User: I'm looking at a site that asks for several kinds of chemistry at once. It offers a strand edge with open backbone groups, greasy and aromatic side chains beside it, and lysines and acids scattered around both. A binder has to pair with the strand, cover the grease and put each charge near its opposite. The target is the ASCH domain-containing protein from Salinicoccus, and the binder is a 92-residue minibinder.
Target sequence: MDIKCVEATLKDDLETYYYPNQLAVWKVTFRTLLFTRKELVVTYGDAVTGNIGIVVDVPDVSSMEADEAKVIPRGISDDAFHEKSREALRKYFIYKRRVWKIPKIECDYVDSFFVPYQVEERTTKSGDTKYYLYEPLSNMYEELKKHKVIKSFVLGEGEIKV
Starting binder sequence: NEIREVPFIAGGNDFVLTIERDEDRDEDELRVFRVRPDGSERLVASGRAPAEPGGAAALRVPLDDDPDEDDADFALVHMTYESRGRFIRFFQ

Predicted structure:
Amino acid sequence: MDIKCVEATLKDDLETYYYPNQLAVWKVTFRTLLFTRKELVVTYGDAVTGNIGIVVDVPDVSSMEADEAKVIPRGISDDAFHEKSREALRKYFIYKRRVWKIPKIECDYVDSFFVPYQVEERTTKSGDTKYYLYEPLSNMYEELKKHKVIKSFVLGEGEIKV
Amino acid sequence: NEIREVPFIAGGNDFVLTIERDEDRDEDELRVFRVRPDGSERLVASGRAPAEPGGAAALRVPLDDDPDEDDADFALVHMTYESRGRFIRFFQ
Repeated sequence: MDIKCVEATLKDDLETYYYPNQLAVWKVTFRTLLFTRKELVVTYGDAVTGNIGIVVDVPDVSSMEADEAKVIPRGISDDAFHEKSREALRKYFIYKRRVWKIPKIECDYVDSFFVPYQVEERTTKSGDTKYYLYEPLSNMYEELKKHKVIKSFVLGEGEIKV
Repeated sequence: NEIREVPFIAGGNDFVLTIERDEDRDEDELRVFRVRPDGSERLVASGRAPAEPGGAAALRVPLDDDPDEDDADFALVHMTYESRGRFIRFFQ
């Protein structure tokens, strides 16, 4: 299946899984003491759990073909993401930015993309099997057991290459 | 030093990631605060990243005060320096 995925350098010998994410770009018009200001703001979210953040940068993505069996399904609708994002922006501008009036919050667009993760099987000194999650964007390893969504998908629904 | 705030919501909880440039070390210091309903903030995670292209950081943010760490849920905050700025991910 064709997906938009964040560009990353993958390890050749590891299976790759694709984690769904959402973003929305917003125009926020608000008033400070002296001026009316406009800002472009990005909300970014985990499309499985619904965790979201207010950011300003958009990642570089490219189209690619992915094995559908390795694509983690979404759990969050675009409408749910939009509404949660809008409320988070409203709270942020009113309470943290201390704007004078209720801000005008306009959504330019909502989009989706994937972040790649890889899974590595390791054998301990005692002969036990441990699974590690490799995150290509940061070049970091973590134990897979601490990543409940990915662990459940990989061990319960997907295949791990041996 | 300039401090950037990045509010986020994970597991139904409000957080703020702060990114503060340490010019003496050419690094960013990352701190995650849990925001309580009364508006008070509690530090729950911290880390550092080189403040240059190719720099990265990963933070594990506890979602609640679970005394059994083996069963604790975490939000993951990964930040990388990209050509267009900082790409920050909030997932689990």
How does the starting binder sit on it?

Model: Binder residues P7 and I9 pair backbone to backbone with the target's I54 and I52. Binder F87, F90 and F91 cover a patch that includes target V6, Y44 and G53. Around them, binder D14, E41, D73 and R89 form salt bridges with target K91, K96, K148 and E135. Keep in mind that the poses and verdicts alike are a structure prediction model's opinion of the interface, not laboratory results.

User: The first step pairs E to D at position 5 with V to A at position 6. Were the binder to carry both, how would it fare against the current lead, which is still the starting design?

Model: Both residues sit on the first strand, where E5 grazes target K96 and V6 grazes I54 and V55. The pair is predicted to do worse, so the lead stays. Neither new side chain can be placed with confidence. Both are shorter than the originals, which may cost those light contacts, but the two effects can't be separated.

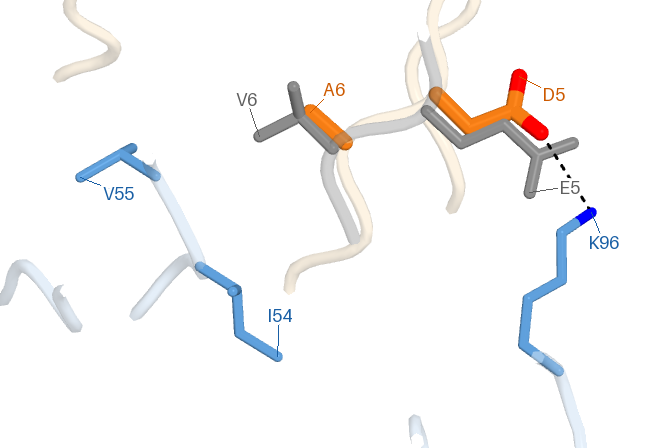
Close-up of E to D at position 5 and V to A at position 6, old side chains gray, new ones orange, and target residues I54, V55 and K96 blue. Each close-up shows one of several predicted models, with close polar atoms joined by dashes; the description keeps to bonds found in a majority of the models.

User: Next, E to N at position 41 with A to L at position 57. Do these substitutions favour binding or disfavour it?

Model: E41, on strand 4, holds a salt bridge with target K96, while A57, on strand 5, just reaches M140. Neither, by the prediction: the result is about level, and the lead is kept. N41 has no steady partner on the target, as expected once the negative charge is gone. L57 still only skims M140, and binder Q92 gains a hydrogen bond to N51. Perhaps that gain offsets the lost salt bridge.

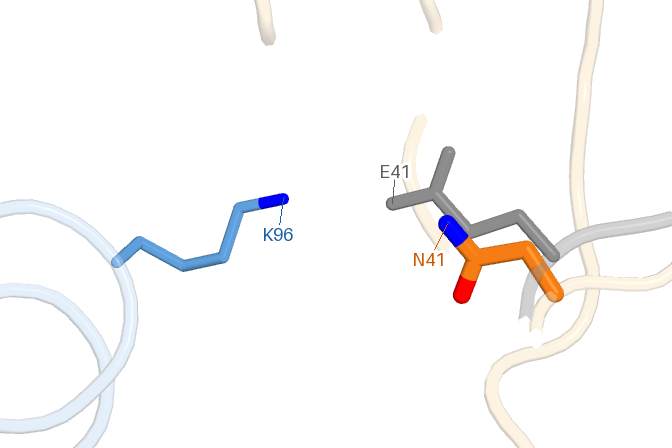
Close-up of E to N at position 41, with target residue K96.

User: Now a single substitution, H to N at position 78. Should it go into the affinity-maturation round?

Model: H78, on strand 6, hydrogen-bonds to target E135 and lies against it. Yes; the model expects better binding, and this becomes the current lead. N78 keeps both contacts, so they don't explain the gain. Elsewhere, binder R60 now rests on E142 and F91 reaches Y19, although binder E82 also comes near D60, another acid.

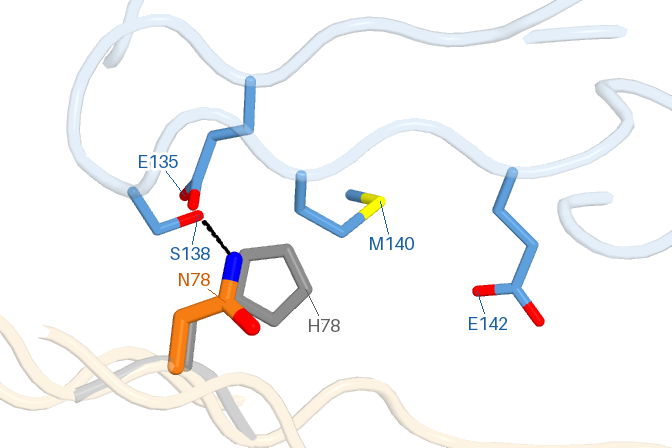
Close-up of H to N at position 78, with target residues E135, S138, M140 and E142.

User: On that lead, take R to T at position 60 and F to M at position 91. How would the binder fare?

Model: R60 has a salt bridge with target E142 but also sits close to K146, a like charge. F91, on the last strand, touches Y19, Y117, L133 and I150. The pair is predicted to be better than the lead and replaces it. T60 keeps a hydrogen bond to E142, and M91 holds all four of its contacts and adds H147. Relief from the clash of charges at K146 may help, though the model doesn't show how much each substitution contributes.

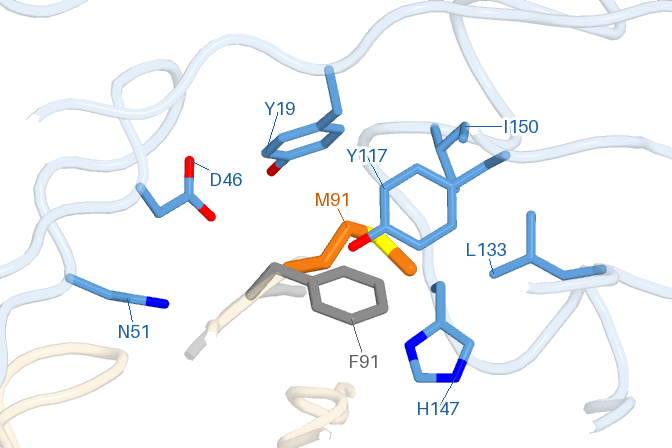
Close-up of F to M at position 91, with target residues Y19, D46, N51, Y117, L133, H147 and I150.

User: The next step is P to W at position 7 plus F to I at position 87. Favourable or not?

Model: P7 pairs through its backbone with target I54 and leans on I54 and Y92. F87 covers V6, Y44, P59 and L137. The prediction disfavours the pair, and the lead is unchanged. W7 keeps the backbone bond and touches Y92 and K96, but I87 reaches only Y44 and P59. Isoleucine is smaller than phenylalanine and not aromatic, so it probably covers less of the patch. The binder's R89 also loses its salt bridge with E135.

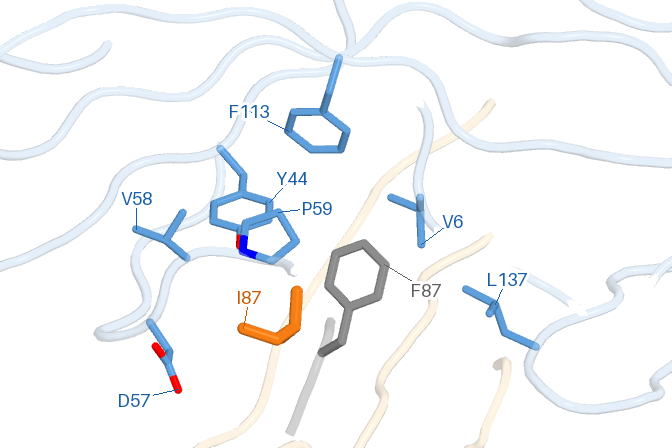
Close-up of F to I at position 87, with target residues V6, Y44, D57, V58, P59, F113 and L137.

User: What about P to E at position 7 with A to V at position 58? Is that one for the maturation round?

Model: P7 does the same job as before, and A58, on strand 5, rests against target M140. No; the pair is predicted to bind far worse, and the lead stands. E7 keeps the backbone bond to I54 and the contact with Y92 but no longer covers the I54 side chain. V58 still meets M140. A charge where a greasy residue sat may be part of the trouble, but valine's share is unknown.

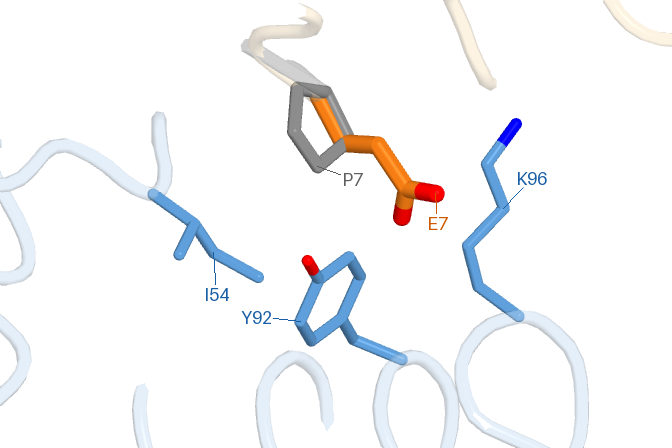
Close-up of P to E at position 7, with target residues I54, Y92 and K96.

User: R to V at position 89, alone. How would that compare with the current lead?

Model: R89, on the last strand, lies along target Y44, V115 and L137 and forms a salt bridge with E135. The model expects the change to be worse, so R89 remains. V89 still touches Y44 and V115, and picks up F113, but it has no charge to offer E135. That missing salt bridge is the likeliest reason.

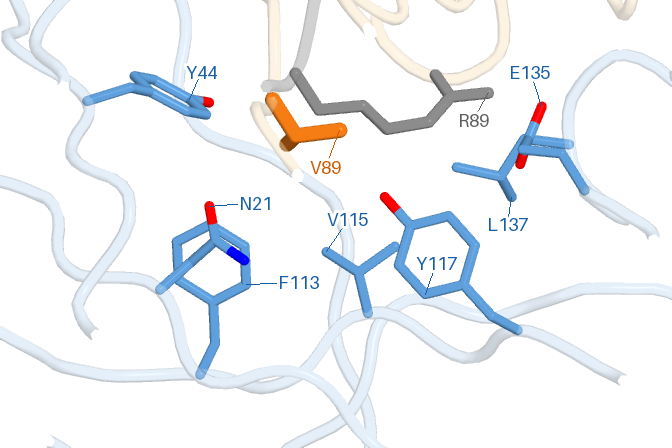
Close-up of R to V at position 89, with target residues N21, Y44, F113, V115, Y117, E135 and L137.

User: Next door, F to R at position 90. Does it favour binding?

Model: F90 rests against target Y44 and G53. The prediction disfavours the change strongly: it comes out far worse, and the lead keeps F90. The model can't settle on a position for R90. The likely reason is that a charged side chain replaces an aromatic one where the contacts are mostly greasy.

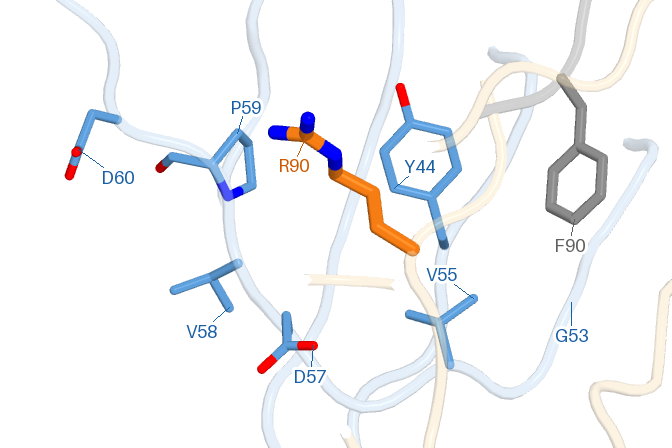
Close-up of F to R at position 90, the variant laid onto the earlier design's pose, with target residues Y44, G53, V55, D57, V58, P59 and D60.

User: Then A to M at position 57 with R to K at position 89, which keeps the positive charge. Should that pair go forward?

Model: A57 just reaches target M140, and R89 has the contacts described before, including the salt bridge with E135. No; the pair is predicted to be worse, and the lead holds. K89 still touches Y44, V115 and L137, but the salt bridge is gone. M57 only brushes S138. Lysine has the right charge, yet in this model it doesn't make arginine's link to E135, which may be the cost.

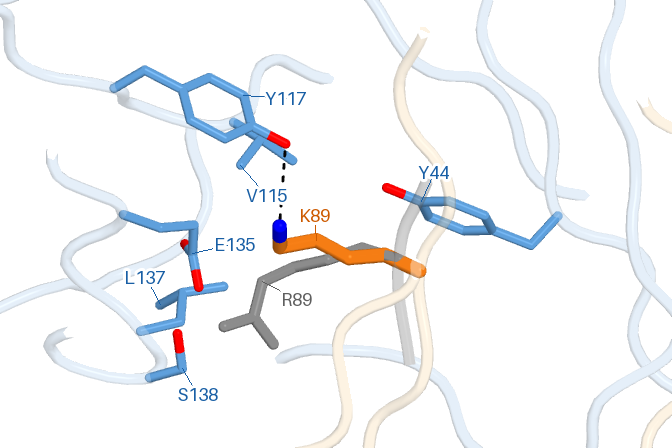
Close-up of R to K at position 89, with target residues Y44, V115, Y117, E135, L137 and S138.

User: F to H at position 74 and M to F at position 91 come together next. How would the binder do with both?

Model: F74, on strand 6, lies against target K146. M91 touches Y19, Y117, L133, H147 and I150. Together they are predicted to do worse than the lead, which doesn't change. H74 still meets K146, while F91 keeps Y19 and Y117, adds D46 and loses the other three. Those lost greasy contacts may matter, but the pair doesn't isolate them.

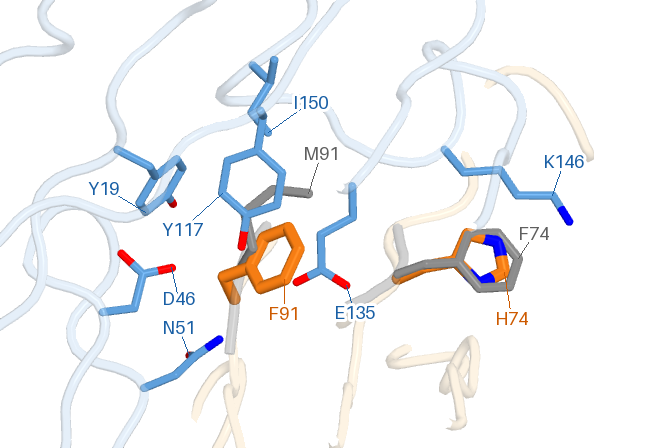
Close-up of M to F at position 91 and F to H at position 74, with target residues Y19, D46, N51, Y117, E135, K146 and I150.

User: And G to Y at position 85 with F to S at position 90: for or against binding?

Model: G85 barely reaches target D57, and F90 covers Y44 and G53. Against, and by a wide margin in the prediction; the lead stays. Neither new side chain is placed with confidence. Serine is small and polar, so it probably can't replace the aromatic ring, but the tyrosine may also contribute.

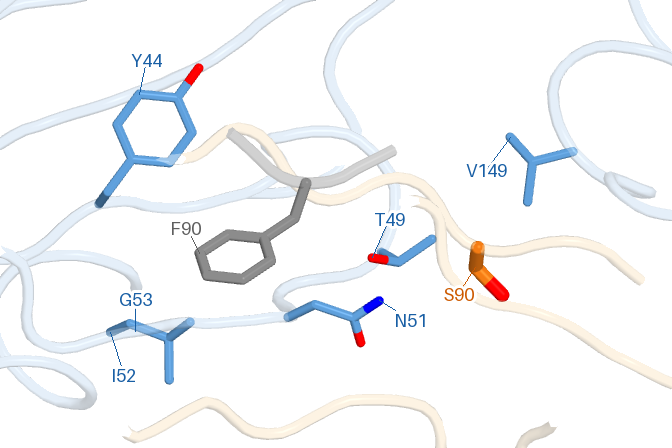
Close-up of F to S at position 90, the variant laid onto the earlier design's pose, with target residues Y44, T49, N51, I52, G53 and V149.

User: Now F to H at position 74 again, this time with A to S at position 58. Is it worth taking into the maturation round?

Model: A58 rests on target M140, and F74 on K146. Yes; the pair is predicted to be better and becomes the current lead. S58 now hydrogen-bonds to E142, and H74 hydrogen-bonds to the backbone of K146. Polar side chains finding polar partners is a reasonable explanation, though the credit can't be divided. Binder E41 also regains its salt bridge with K96, while T60 loses its bond to E142.

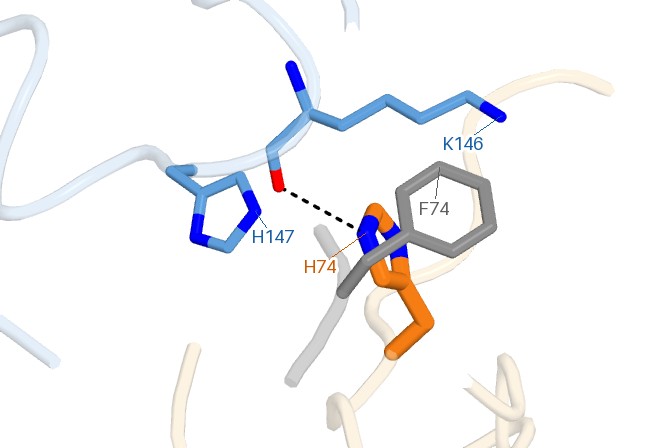
Close-up of F to H at position 74, with target residues K146 and H147.

User: Take F to Y at position 8 on its own. How would it fare?

Model: F8, on the first strand, only skims target I52 and G53. The prediction is far worse than the lead, which stays. Y8 actually sits more firmly against G53, so the contacts don't explain the drop.

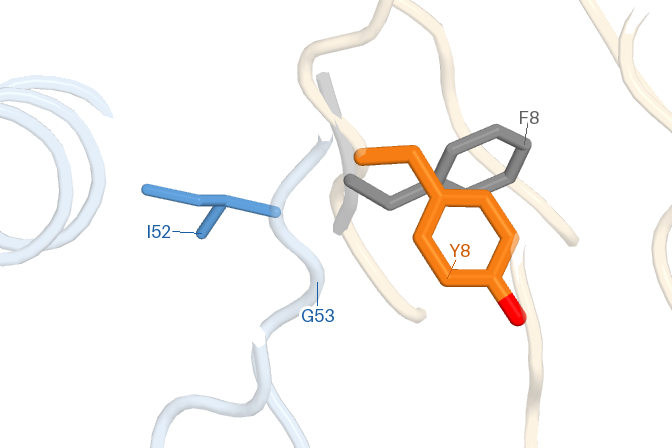
Close-up of F to Y at position 8, with target residues I52 and G53.

User: E to W at position 82 with M to D at position 91. Does the pair help or hurt?

Model: E82 hardly meets target L137, and M91 now touches Y19 and Y117. It hurts, according to the model, and the lead is kept. W82 gains a good deal, lying against D57, V58 and P59 with a hydrogen bond to D60. D91 bonds to Y117 but sits near D46, another negative charge. That repulsion may outweigh the tryptophan's gains.

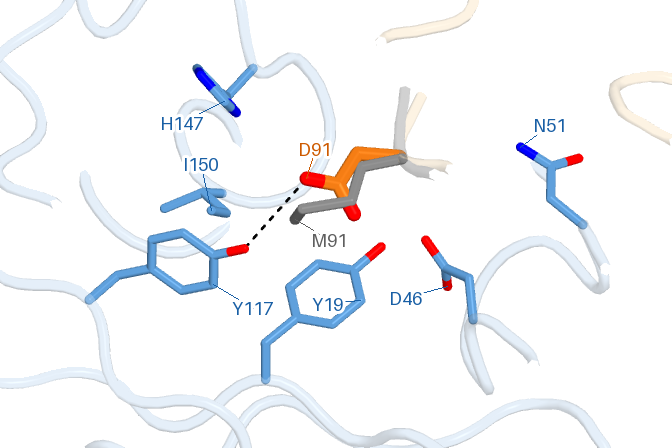
Close-up of M to D at position 91, with target residues Y19, D46, N51, Y117, H147 and I150.

User: E to Y at position 82 with F to R at position 90. Should this go forward?

Model: E82 is as before. F90 covers target Y44, G53 and V55, and its backbone bonds to N51. No; binding is predicted to be far worse, and the lead stands. Neither new side chain has a settled position. R90 alone fared just as badly on an earlier lead, so it is the likelier cause, though Y82 isn't cleared.

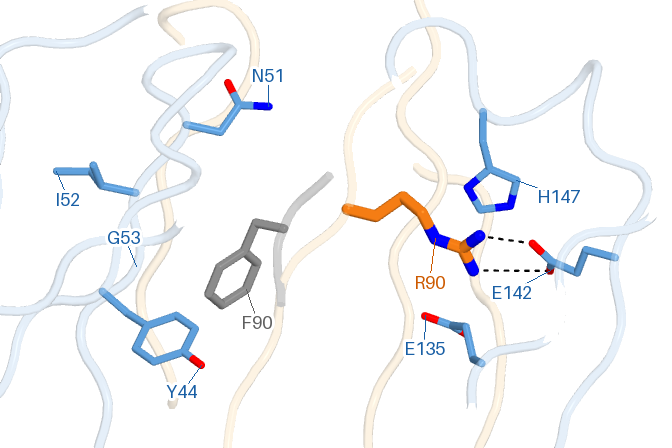
Close-up of F to R at position 90, with target residues Y44, N51, I52, G53, E135, E142 and H147.

User: And R to H at position 4 with R to D at position 89?

Model: R4 rests against target V56, and R89 touches Y44 and V115 and pairs with E135. The model expects worse binding, so the lead is unchanged. H4 only grazes V56. D89 keeps Y44 and V115 and bonds to Y117, but its negative charge can't pair with E135, which probably counts against it.

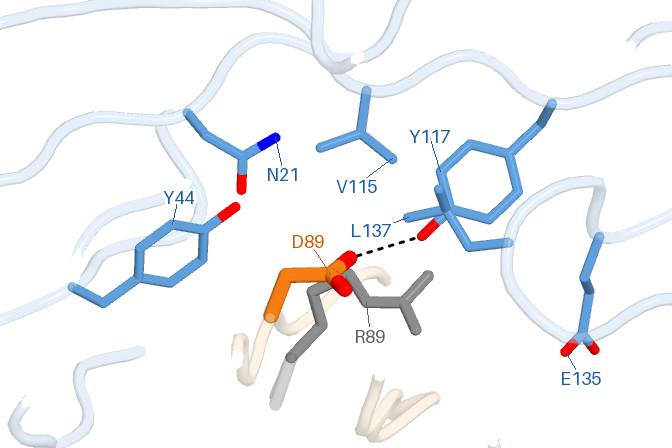
Close-up of R to D at position 89, with target residues N21, Y44, V115, Y117, E135 and L137.

User: So which design is best overall?

Model: The one with S58 and H74, which also carries N78, T60 and M91. It is predicted to be far better than the starting binder, and the model is confident of its interface.
Final binder sequence: NEIREVPFIAGGNDFVLTIERDEDRDEDELRVFRVRPDGSERLVASGRAPAEPGGAASLTVPLDDDPDEDDADHALVNMTYESRGRFIRFMQ

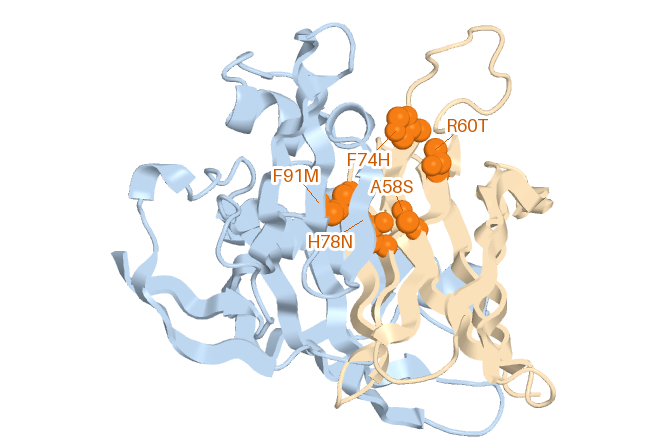
The whole final complex, target pale blue and binder pale orange, with the side chains that differ from the start as orange spheres.

User: What does this target want from a binder, then?

Model: The predictions favor a strand edge that pairs with target I52 and I54 through the backbones of I9 and P7. Both replacements at position 7 kept the bond to I54 yet came out worse, each alongside another change, so proline is the cautious choice.

Position 90 calls for an aromatic side chain against Y44 and G53; arginine and serine both went with large losses. Phenylalanine also looks best at 87, though isoleucine was only tried in a pair. Keep phenylalanine at 8 too, even without a clear reason.

Position 89 wants arginine, which both lies along Y44 and V115 and pairs with E135. Valine, lysine and aspartate all lost that salt bridge and all fared worse. At 91, methionine suits the patch around Y19 and Y117, though every test there came with a partner.

Near E142 and K146, small or polar side chains look promising: threonine at 60, serine at 58, histidine at 74. Histidine's record is mixed, since it also appeared in a losing pair. Asparagine at 78 is favored on its own evidence.

Avoid charge in place of the ring at 90, and avoid setting like charges together, such as an acid at 91 near D46. New contacts alone are no guarantee: W82 and Y8 both gained some, in designs predicted to be worse.